# Mutating a nanobody against a Cupriavidus surface antigen domain

The most distinctive residue of this site was a target arginine that engaged the starting nanobody in three ways: a salt bridge, packing against an aromatic ring, and hydrogen bonds to the CDR1 backbone. It belongs to a surface antigen domain-containing protein from Cupriavidus.

Target sequence: MRQIRSRHARVALLVLVMATAPAHAYFDYFLNGTVIGTLRKDEVPQYIHLYKDALANVPDGGTVPVQFPAVDRRPAITGTLTLERSRMEQGHKCRRVRSDLAQAGRKERWAGWFCQTPDGDWKRQTAKR

Starting nanobody: QVQLVESGGGSVQAGGSLRLSCAASGYTLLIFVMGWFRQAPGKEREGVAALNIDSGSTYYADSVKGRFTVSLDNAKNTVYLQMNSLKPEDTALYYCAASRNPRADWRRPEEFHYWGQGTQVTVSA

Here is the predicted structure of the unmutated complex.
């Protein structure tokens, strides 16, 4: 199994360039980073279970706290999941969830629709074509 | 855990076609971008094509635009890469990758959290 070992070197190089780079290029690069992308491998199942429990049990307008403590060099993640609205689509319950996450002064919002599968699980709705 | 399994690689003559598949399994609920990278011997891994699951937007390297098509079967959690008009320059190990980052830059491997083991594509003159 082959692993990619170049990411730390590229990040370190870009950081050094940012000390001398134009402000616009520096700003654009950091906007591509996300809080959700820093979840540890073992935290991903926990967050997915939190999402699915909220989708199943929290009424529209309700919120659920998100908390992952700081670990190693990864700052703590805090925030909420908000169940914004529900609709029925061809016999399937679908719900819109908004996440509002914070990490070390960075804030991040994402929202999407999730529809219940016939077996009672949840799947993210993709854009229609 | 998320597992990505590629299939569909092989050998083909220039001008031929191949279709790669990448099946995703495990904790896939928060995968937002899926894409294809390739690596030829002695070269860095490069982005080939990608799909944003929320928007349905697709992205292609200039070298493959018009020849390759990426698509998603959401019911099967499977991404495809249809490769037409193949050239010897397309010879590489092709990797499927996935990102939990909704804004992952499809050209940058370091923004992808999960990787397949790769499938070889060889295009002979």
């Amino acid at each position: 199994m082959r692993q990619i070992r170049s990411r730390h070197a590229r990040v370190a190089l870009l950081v050094l360039v940012m000390a001398t780079a134009p402000a616009h290029a520096y700003f654009d690069y950091f906007l591509n980073g996300t809080v959700i992308g820093t979840l540890r491998k073992d935290e991903v199942p926990q967050y997915i279970h939190l999402y699915k429990d909220a989708l199943a049990n929290v009424p529209d307008g309700g919120t659920v706290p998100v908390q992952f403590p700081a670990v190693d060099r990864r700052p703590a993640i805090t925030g909420t999941l908000t169940l914004e609205r529900s609709r029925m689509e061809q016999g399937h319950k679908c719900r819109r969830v908004r996440s509002d996450l914070a990490q070390a002064g960075r804030k991040e919002r994402w929202a999407g629709w999730f529809c219940q599968t016939p077996d009672g699980d949840w799947k993210r709705q993709t854009a229609k074509r | 855990q998320v597992q990505l399994v590629e299939s569909g690689g092989g050998s083909v003559q220039a001008g031929g076609s191949l279709r790669l598949s990448c099946a995703a399994s495990g904790y896939t609920l928060l995968i937002f971008v899926m894409g294809w990278f390739r690596q030829a011997p002695g070269k860095e891994r490069e982005g080939v094509a990608a799909l944003n699951i929320d928007s349905g937007s697709t992205y292609y390297a200039d070298s493959v635009k018009g020849r390759f098509t990426v698509s998603l079967d959401n019911a099967k959690n499977t991404v495809y890469l249809q490769m037409n008009s193949l050239k010897p320059e397309d010879t590489a190990l092709y990797y499927c990758a996935a990102s939990r980052n909704p804004r992952a830059d499809w050209r940058r491997p370091e923004e992808f959290h999960y990787w397949g083991q790769g499938t070889q594509v060889t295009v002979s003159a």

All structures and binding effects here were computed, and none was measured. Numbering runs sequentially along each chain, without an antibody scheme.

That arginine, target R124, and nearby W110 sat on strands, while helices contributed target I36, V44, Y47, I48 and Y51. The binder's CDR1 spanned both surfaces, CDR2 met the strand side, and CDR3 followed the target from G33 to V44. Each mutant was built on, and compared with, the best design so far, the incumbent.

## D54N/R100T/Y114I

After D54N/R100T/Y114I, predicted affinity was much lower. Binder D54 in CDR2 had made a salt bridge with target R124 and a hydrogen bond to W110. In CDR3, R100 had bonded to the target's L39 backbone, while Y114 only grazed V44. The mutant could not be placed reliably, so blaming the lost charges is only an inference.

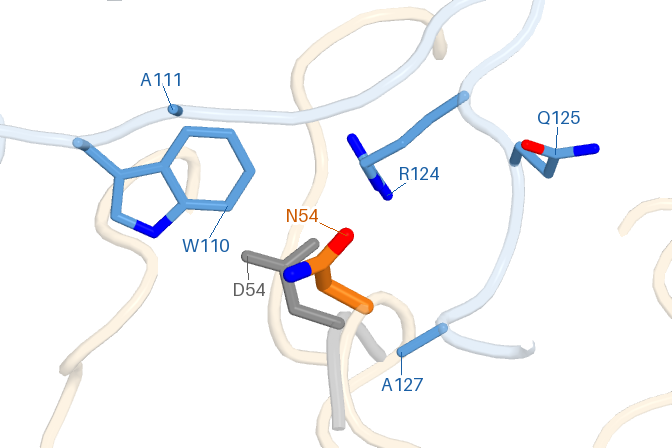
D54N beside target W110, R124 and A127, with the old side chain gray, the new one orange and target residues blue. Here and below, any dashes link polar atoms that lie close in one sampled model; the text follows the consensus of the predictions, so the two can differ.

## F32Y/H113Y

Carrying F32Y/H113Y, the binder was impaired in modelled binding. In CDR1, F32 had rested against target I36, W110 and R124, but tyrosine kept only R124, perhaps because its hydroxyl suited that greasy spot poorly. The CDR3 mutation H113Y lost target G37, and binder D54 also let go of target W110.

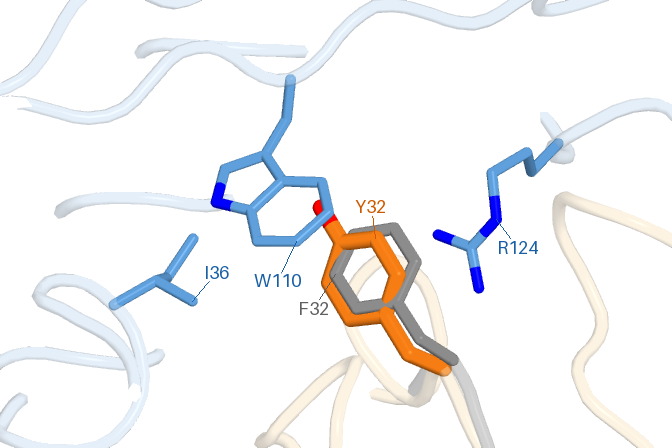
F32Y with target I36, W110 and R124.

## L29V/L30A/I31W

Computed affinity after L29V/L30A/I31W stood far below the incumbent's. The CDR1 leucines had covered a largely hydrophobic patch including target Y47, I48, Y51 and F114. Shortening them while enlarging their neighbour plausibly spoiled the fit, although no dependable complex emerged to show it.

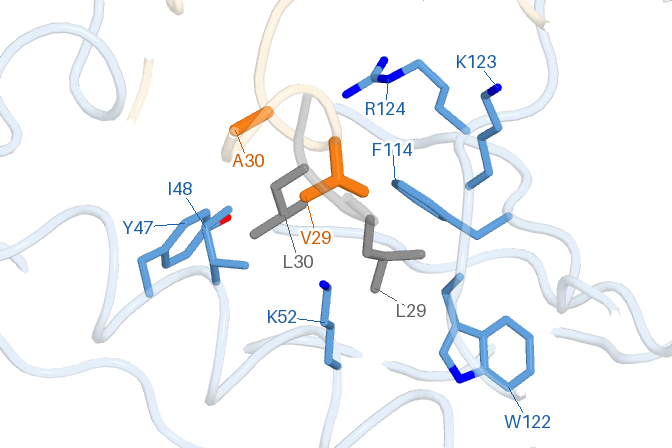
L29V and L30A with target Y47, I48, K52 and F114.

## P102A/R108E/E110G

P102A/R108E/E110G altered CDR3 and tightened the predicted grip, making this the incumbent. Binder P102 had lain against target T34 and I36, whereas alanine only brushed T34. Binder positions 108 and 110 were peripheral before and after. Binder N101 traded its bond to target T34 for packing on G33, and other contacts were lost, so the interface did not explain the gain.

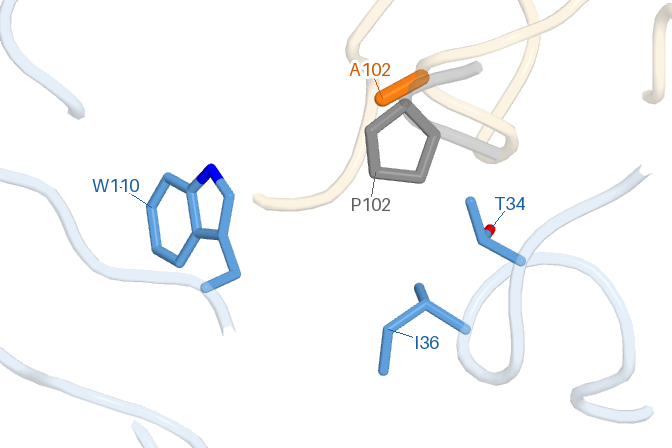
P102A with target T34, I36 and W110.

## Y27W/L30Y

According to the model, Y27W/L30Y likely diminished binding severely. Binder Y27 had leaned on target P45 and I48, and binder L30 on target I36, Y47 and I48. Enlarging both may have crowded CDR1 against the helices, but the mutant's position was too uncertain to tell.

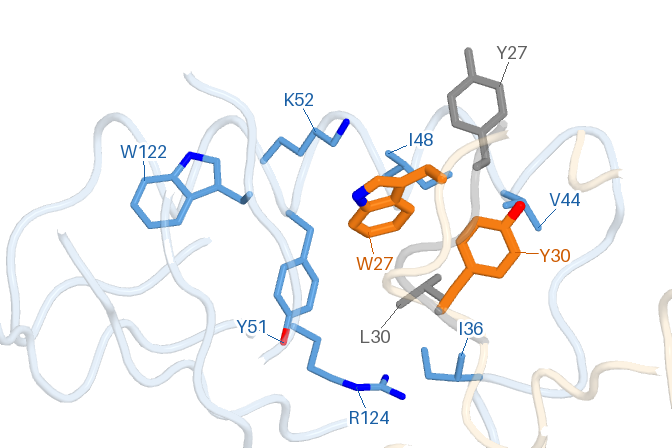
Y27W and L30Y with target I36, V44, I48 and Y51.

## D54W/R100F

Next came D54W/R100F, predicted to be a far looser binder than the incumbent. The tryptophan lay across target A111, G112, F114 and R124, but gave up the salt bridge and hydrogen bonds. The phenylalanine kept target V44 without bonding to L39. Added hydrophobic contact apparently could not replace these polar links.

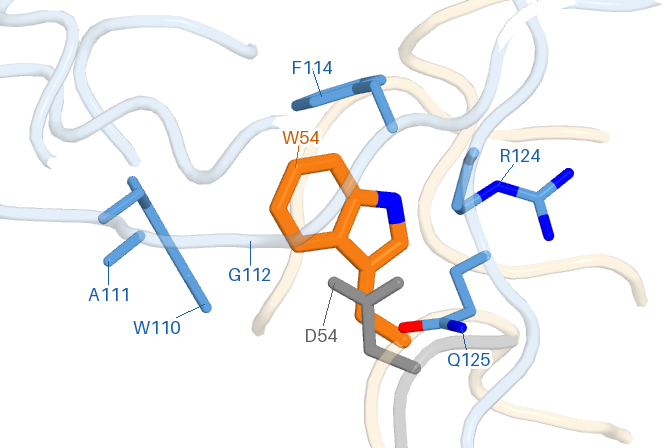
D54W with target W110, A111, G112, F114 and R124.

## G110N/E111Q

After G110N/E111Q, computed affinity was about the same, and the incumbent stayed. Binder position 110 lost a faint contact with target A25, and position 111 went from packing against target Y29 to skimming N32. This part of CDR3 seemed to bear little load.

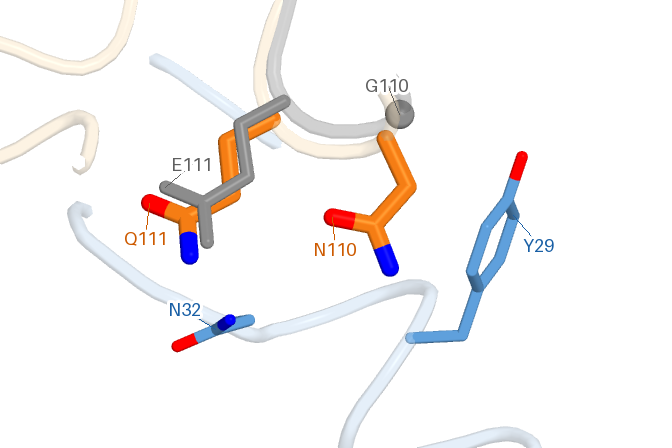
G110N and E111Q with target Y29 and N32.

## L30F/D54Y

With L30F/D54Y, the binder's predicted binding was badly impaired. Phenylalanine kept the leucine's contacts and added target Y51 and W110. Tyrosine lay against target R124 but lost the salt bridge and the bond to W110. Those losses looked the likelier cause, though this pair alone could not settle it.

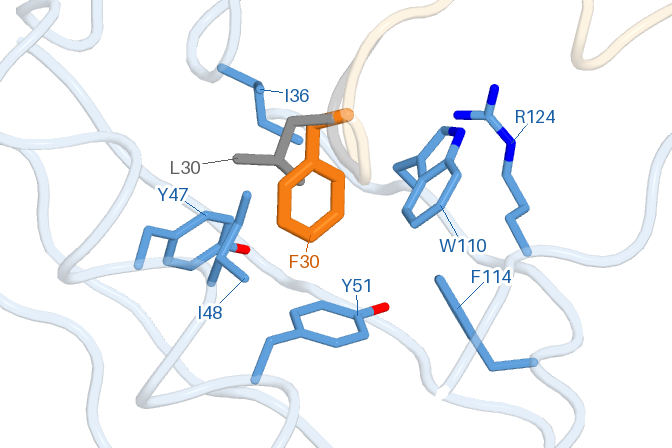
L30F with target I36, Y47, I48, Y51 and W110.

## L29M/E111R

Modelled affinity after L29M/E111R stood above the incumbent's, and both mutations were kept. In CDR1, methionine retained target I48, Y51, K52 and F114 and the backbone bond to R124, dropping K123. In CDR3, arginine left target Y29 and just reached N32. Binder D54 regained packing on target W110. The flexible methionine may have let CDR1 settle better, but neither mutation was tested alone.

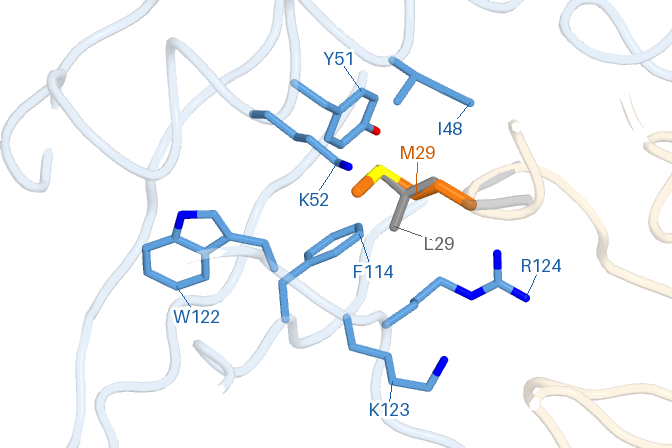
L29M with target I48, Y51, K52 and F114.

## N101Y

The single CDR3 mutation N101Y greatly loosened the predicted grip. Asparagine had sat against target G33, and tyrosine touched both G33 and G37. The contacts did not account for the drop, though a large ring may fit poorly so near the target's backbone.

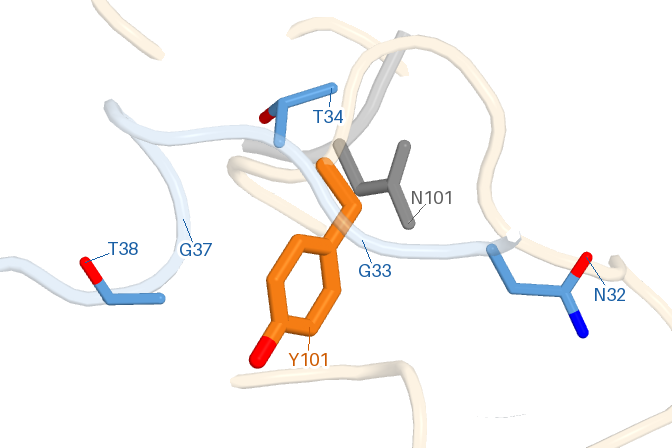
N101Y with target G33, T34 and G37.

## M29E/I31L/H113L

The model indicated that M29E/I31L/H113L likely weakened binding sharply. Glutamate gained a salt bridge to target K52 but abandoned Y51 and F114, probably a poor trade on a hydrophobic patch. Binder L31 kept the backbone bond to target R124. However, H113L lost target G37 and binder D54 lost target W110, so the blame could be shared.

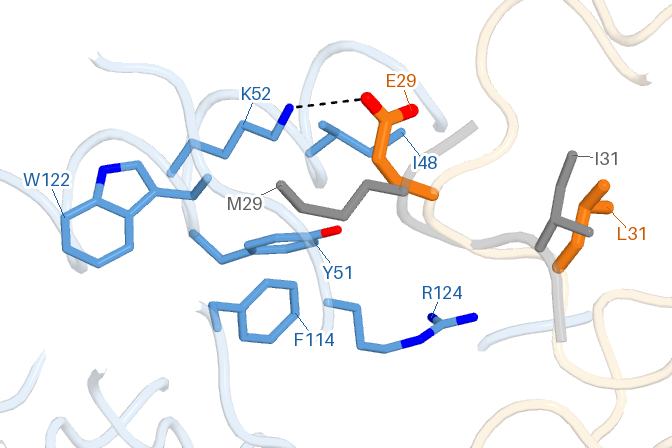
M29E and I31L with target Y51, K52, F114 and R124.

## I53V/G56Q/Y114R

I53V/G56Q/Y114R gave a binder predicted to be about as tight as the incumbent, and was not kept. In CDR2, I53V lost a backbone bond to target A127, while G56Q gained a hydrogen bond to target T126. Y114R put a positive charge near target K41. Gains and losses may have cancelled.

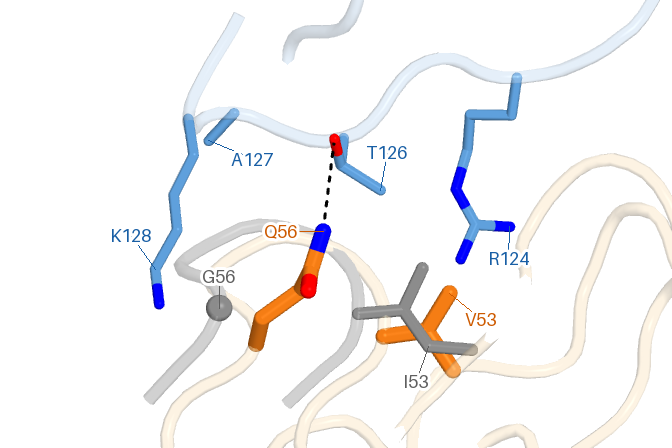
I53V and G56Q with target R124, T126 and A127.

## L30T/D54N/R100Q

After L30T/D54N/R100Q, expected affinity was far lower. No trustworthy complex resulted. The mutations had replaced a hydrophobic CDR1 contact, the acid paired with target R124, and the arginine bonded to target L39, and any of these could have mattered.

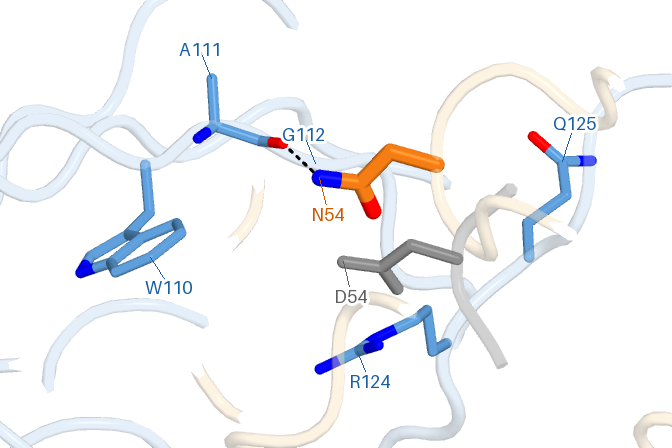
D54N with target W110 and R124.

## L30F

Carrying L30F alone, the binder was greatly improved in predicted binding and became the incumbent. Leucine had touched target I36, Y47 and I48. Phenylalanine gave up I36 but reached Y51 and W110, while binder F32 picked up target I36. The ring plausibly bridged the aromatic residues of helix and strand. This pointed to D54Y as the liability in L30F/D54Y, although the background had since changed.

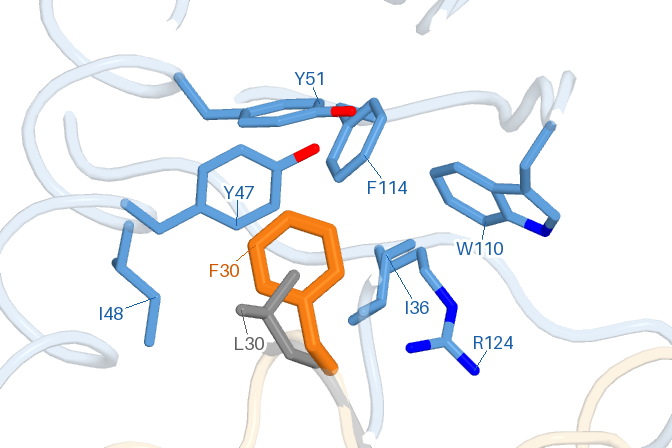
L30F with target I36, Y47, I48, Y51 and W110.

## Y114F

Computed affinity after Y114F fell far below the incumbent's. In the incumbent, this CDR3 tyrosine rested against target K41. Without the hydroxyl it made no lasting contact, and binder H113 lost its backbone bond to K41. The hydroxyl may have helped seat the loop in this background, since Y114R had been tolerated earlier alongside other mutations.

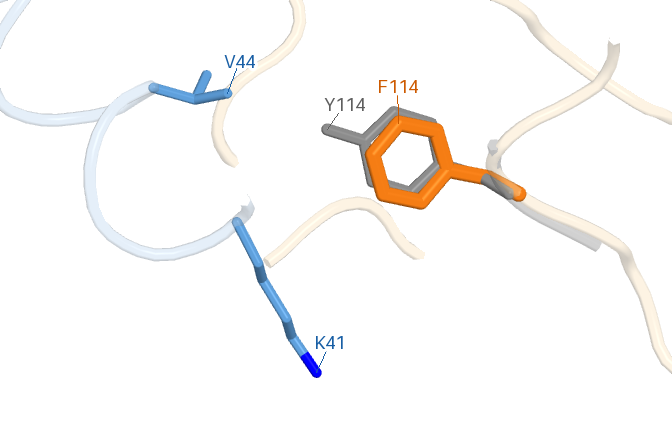
Y114F with target K41 and V44.

## Y27A/F32Y/R100Q

Y27A/F32Y/R100Q loosened the modelled grip considerably. Alanine lost the old ring's packing on target P45 and I48, F32Y again lost target I36, and glutamine no longer bonded to target L39. Binder F30 also slipped off target W110. No single mutation could be blamed.

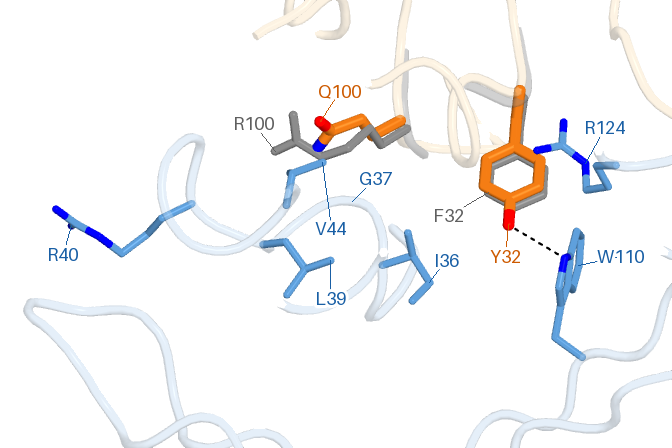
R100Q and F32Y with target I36, L39, V44, W110 and R124.

## F32W/N101K

By the model's account, F32W/N101K likely reduced binding greatly. Tryptophan held target W110 and R124 but not I36, and binder F30 shifted from target W110 to I36, suggesting crowded rings. Lysine exchanged target G33 and the T34 backbone bond for G37, and binder R103 lost its bond to target G33.

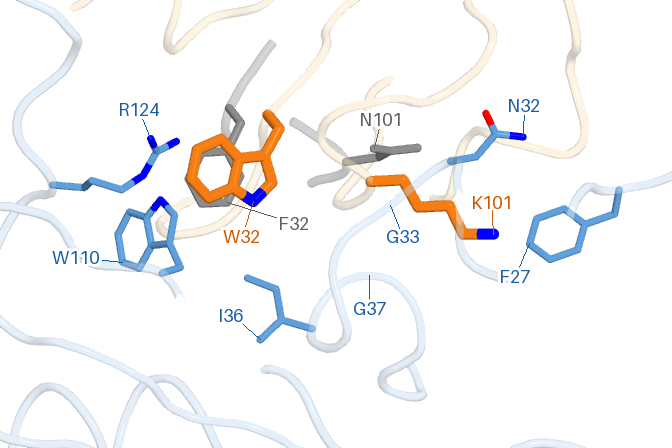
F32W and N101K with target G33, I36, G37, W110 and R124.

## The final design and what the target wants

The best design was the L30F single mutant of its incumbent, carrying L29M/L30F/P102A/R108E/E110G/E111R in all. It was predicted to bind far better than the start, with a confidently modelled interface.

Final sequence: QVQLVESGGGSVQAGGSLRLSCAASGYTMFIFVMGWFRQAPGKEREGVAALNIDSGSTYYADSVKGRFTVSLDNAKNTVYLQMNSLKPEDTALYYCAASRNARADWREPGRFHYWGQGTQVTVSA

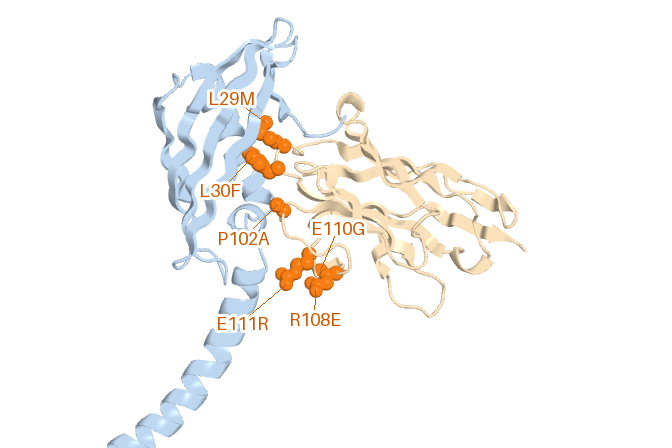
The final complex, with the target pale blue, the binder pale orange and side chains differing from the start as orange spheres.

The predictions favored a hydrophobic CDR1. Binder Y27 lay on target P45 and I48, M29 reached target F114, and F32 joined target I36, W110 and R124. The clearest gain was phenylalanine at binder position 30, among target Y47, Y51 and W110.

Around that core they favored specific polar partners: binder D54 for target R124 and W110, R100 for the target's L39 backbone, a compact N101 beside target G33 and T34, H113 at target G37, and Y114 at target K41. Framework N74 and N77 bonded to target K123 but were never varied. Binder positions 108, 110 and 111 looked permissive.

The predictions disfavored tyrosine at binder position 101 and phenylalanine at 114, each tested alone. From combined mutations, and so less certainly, they argued against removing D54 or R100, shrinking or charging the CDR1 core, and replacing its rings with larger or more polar ones.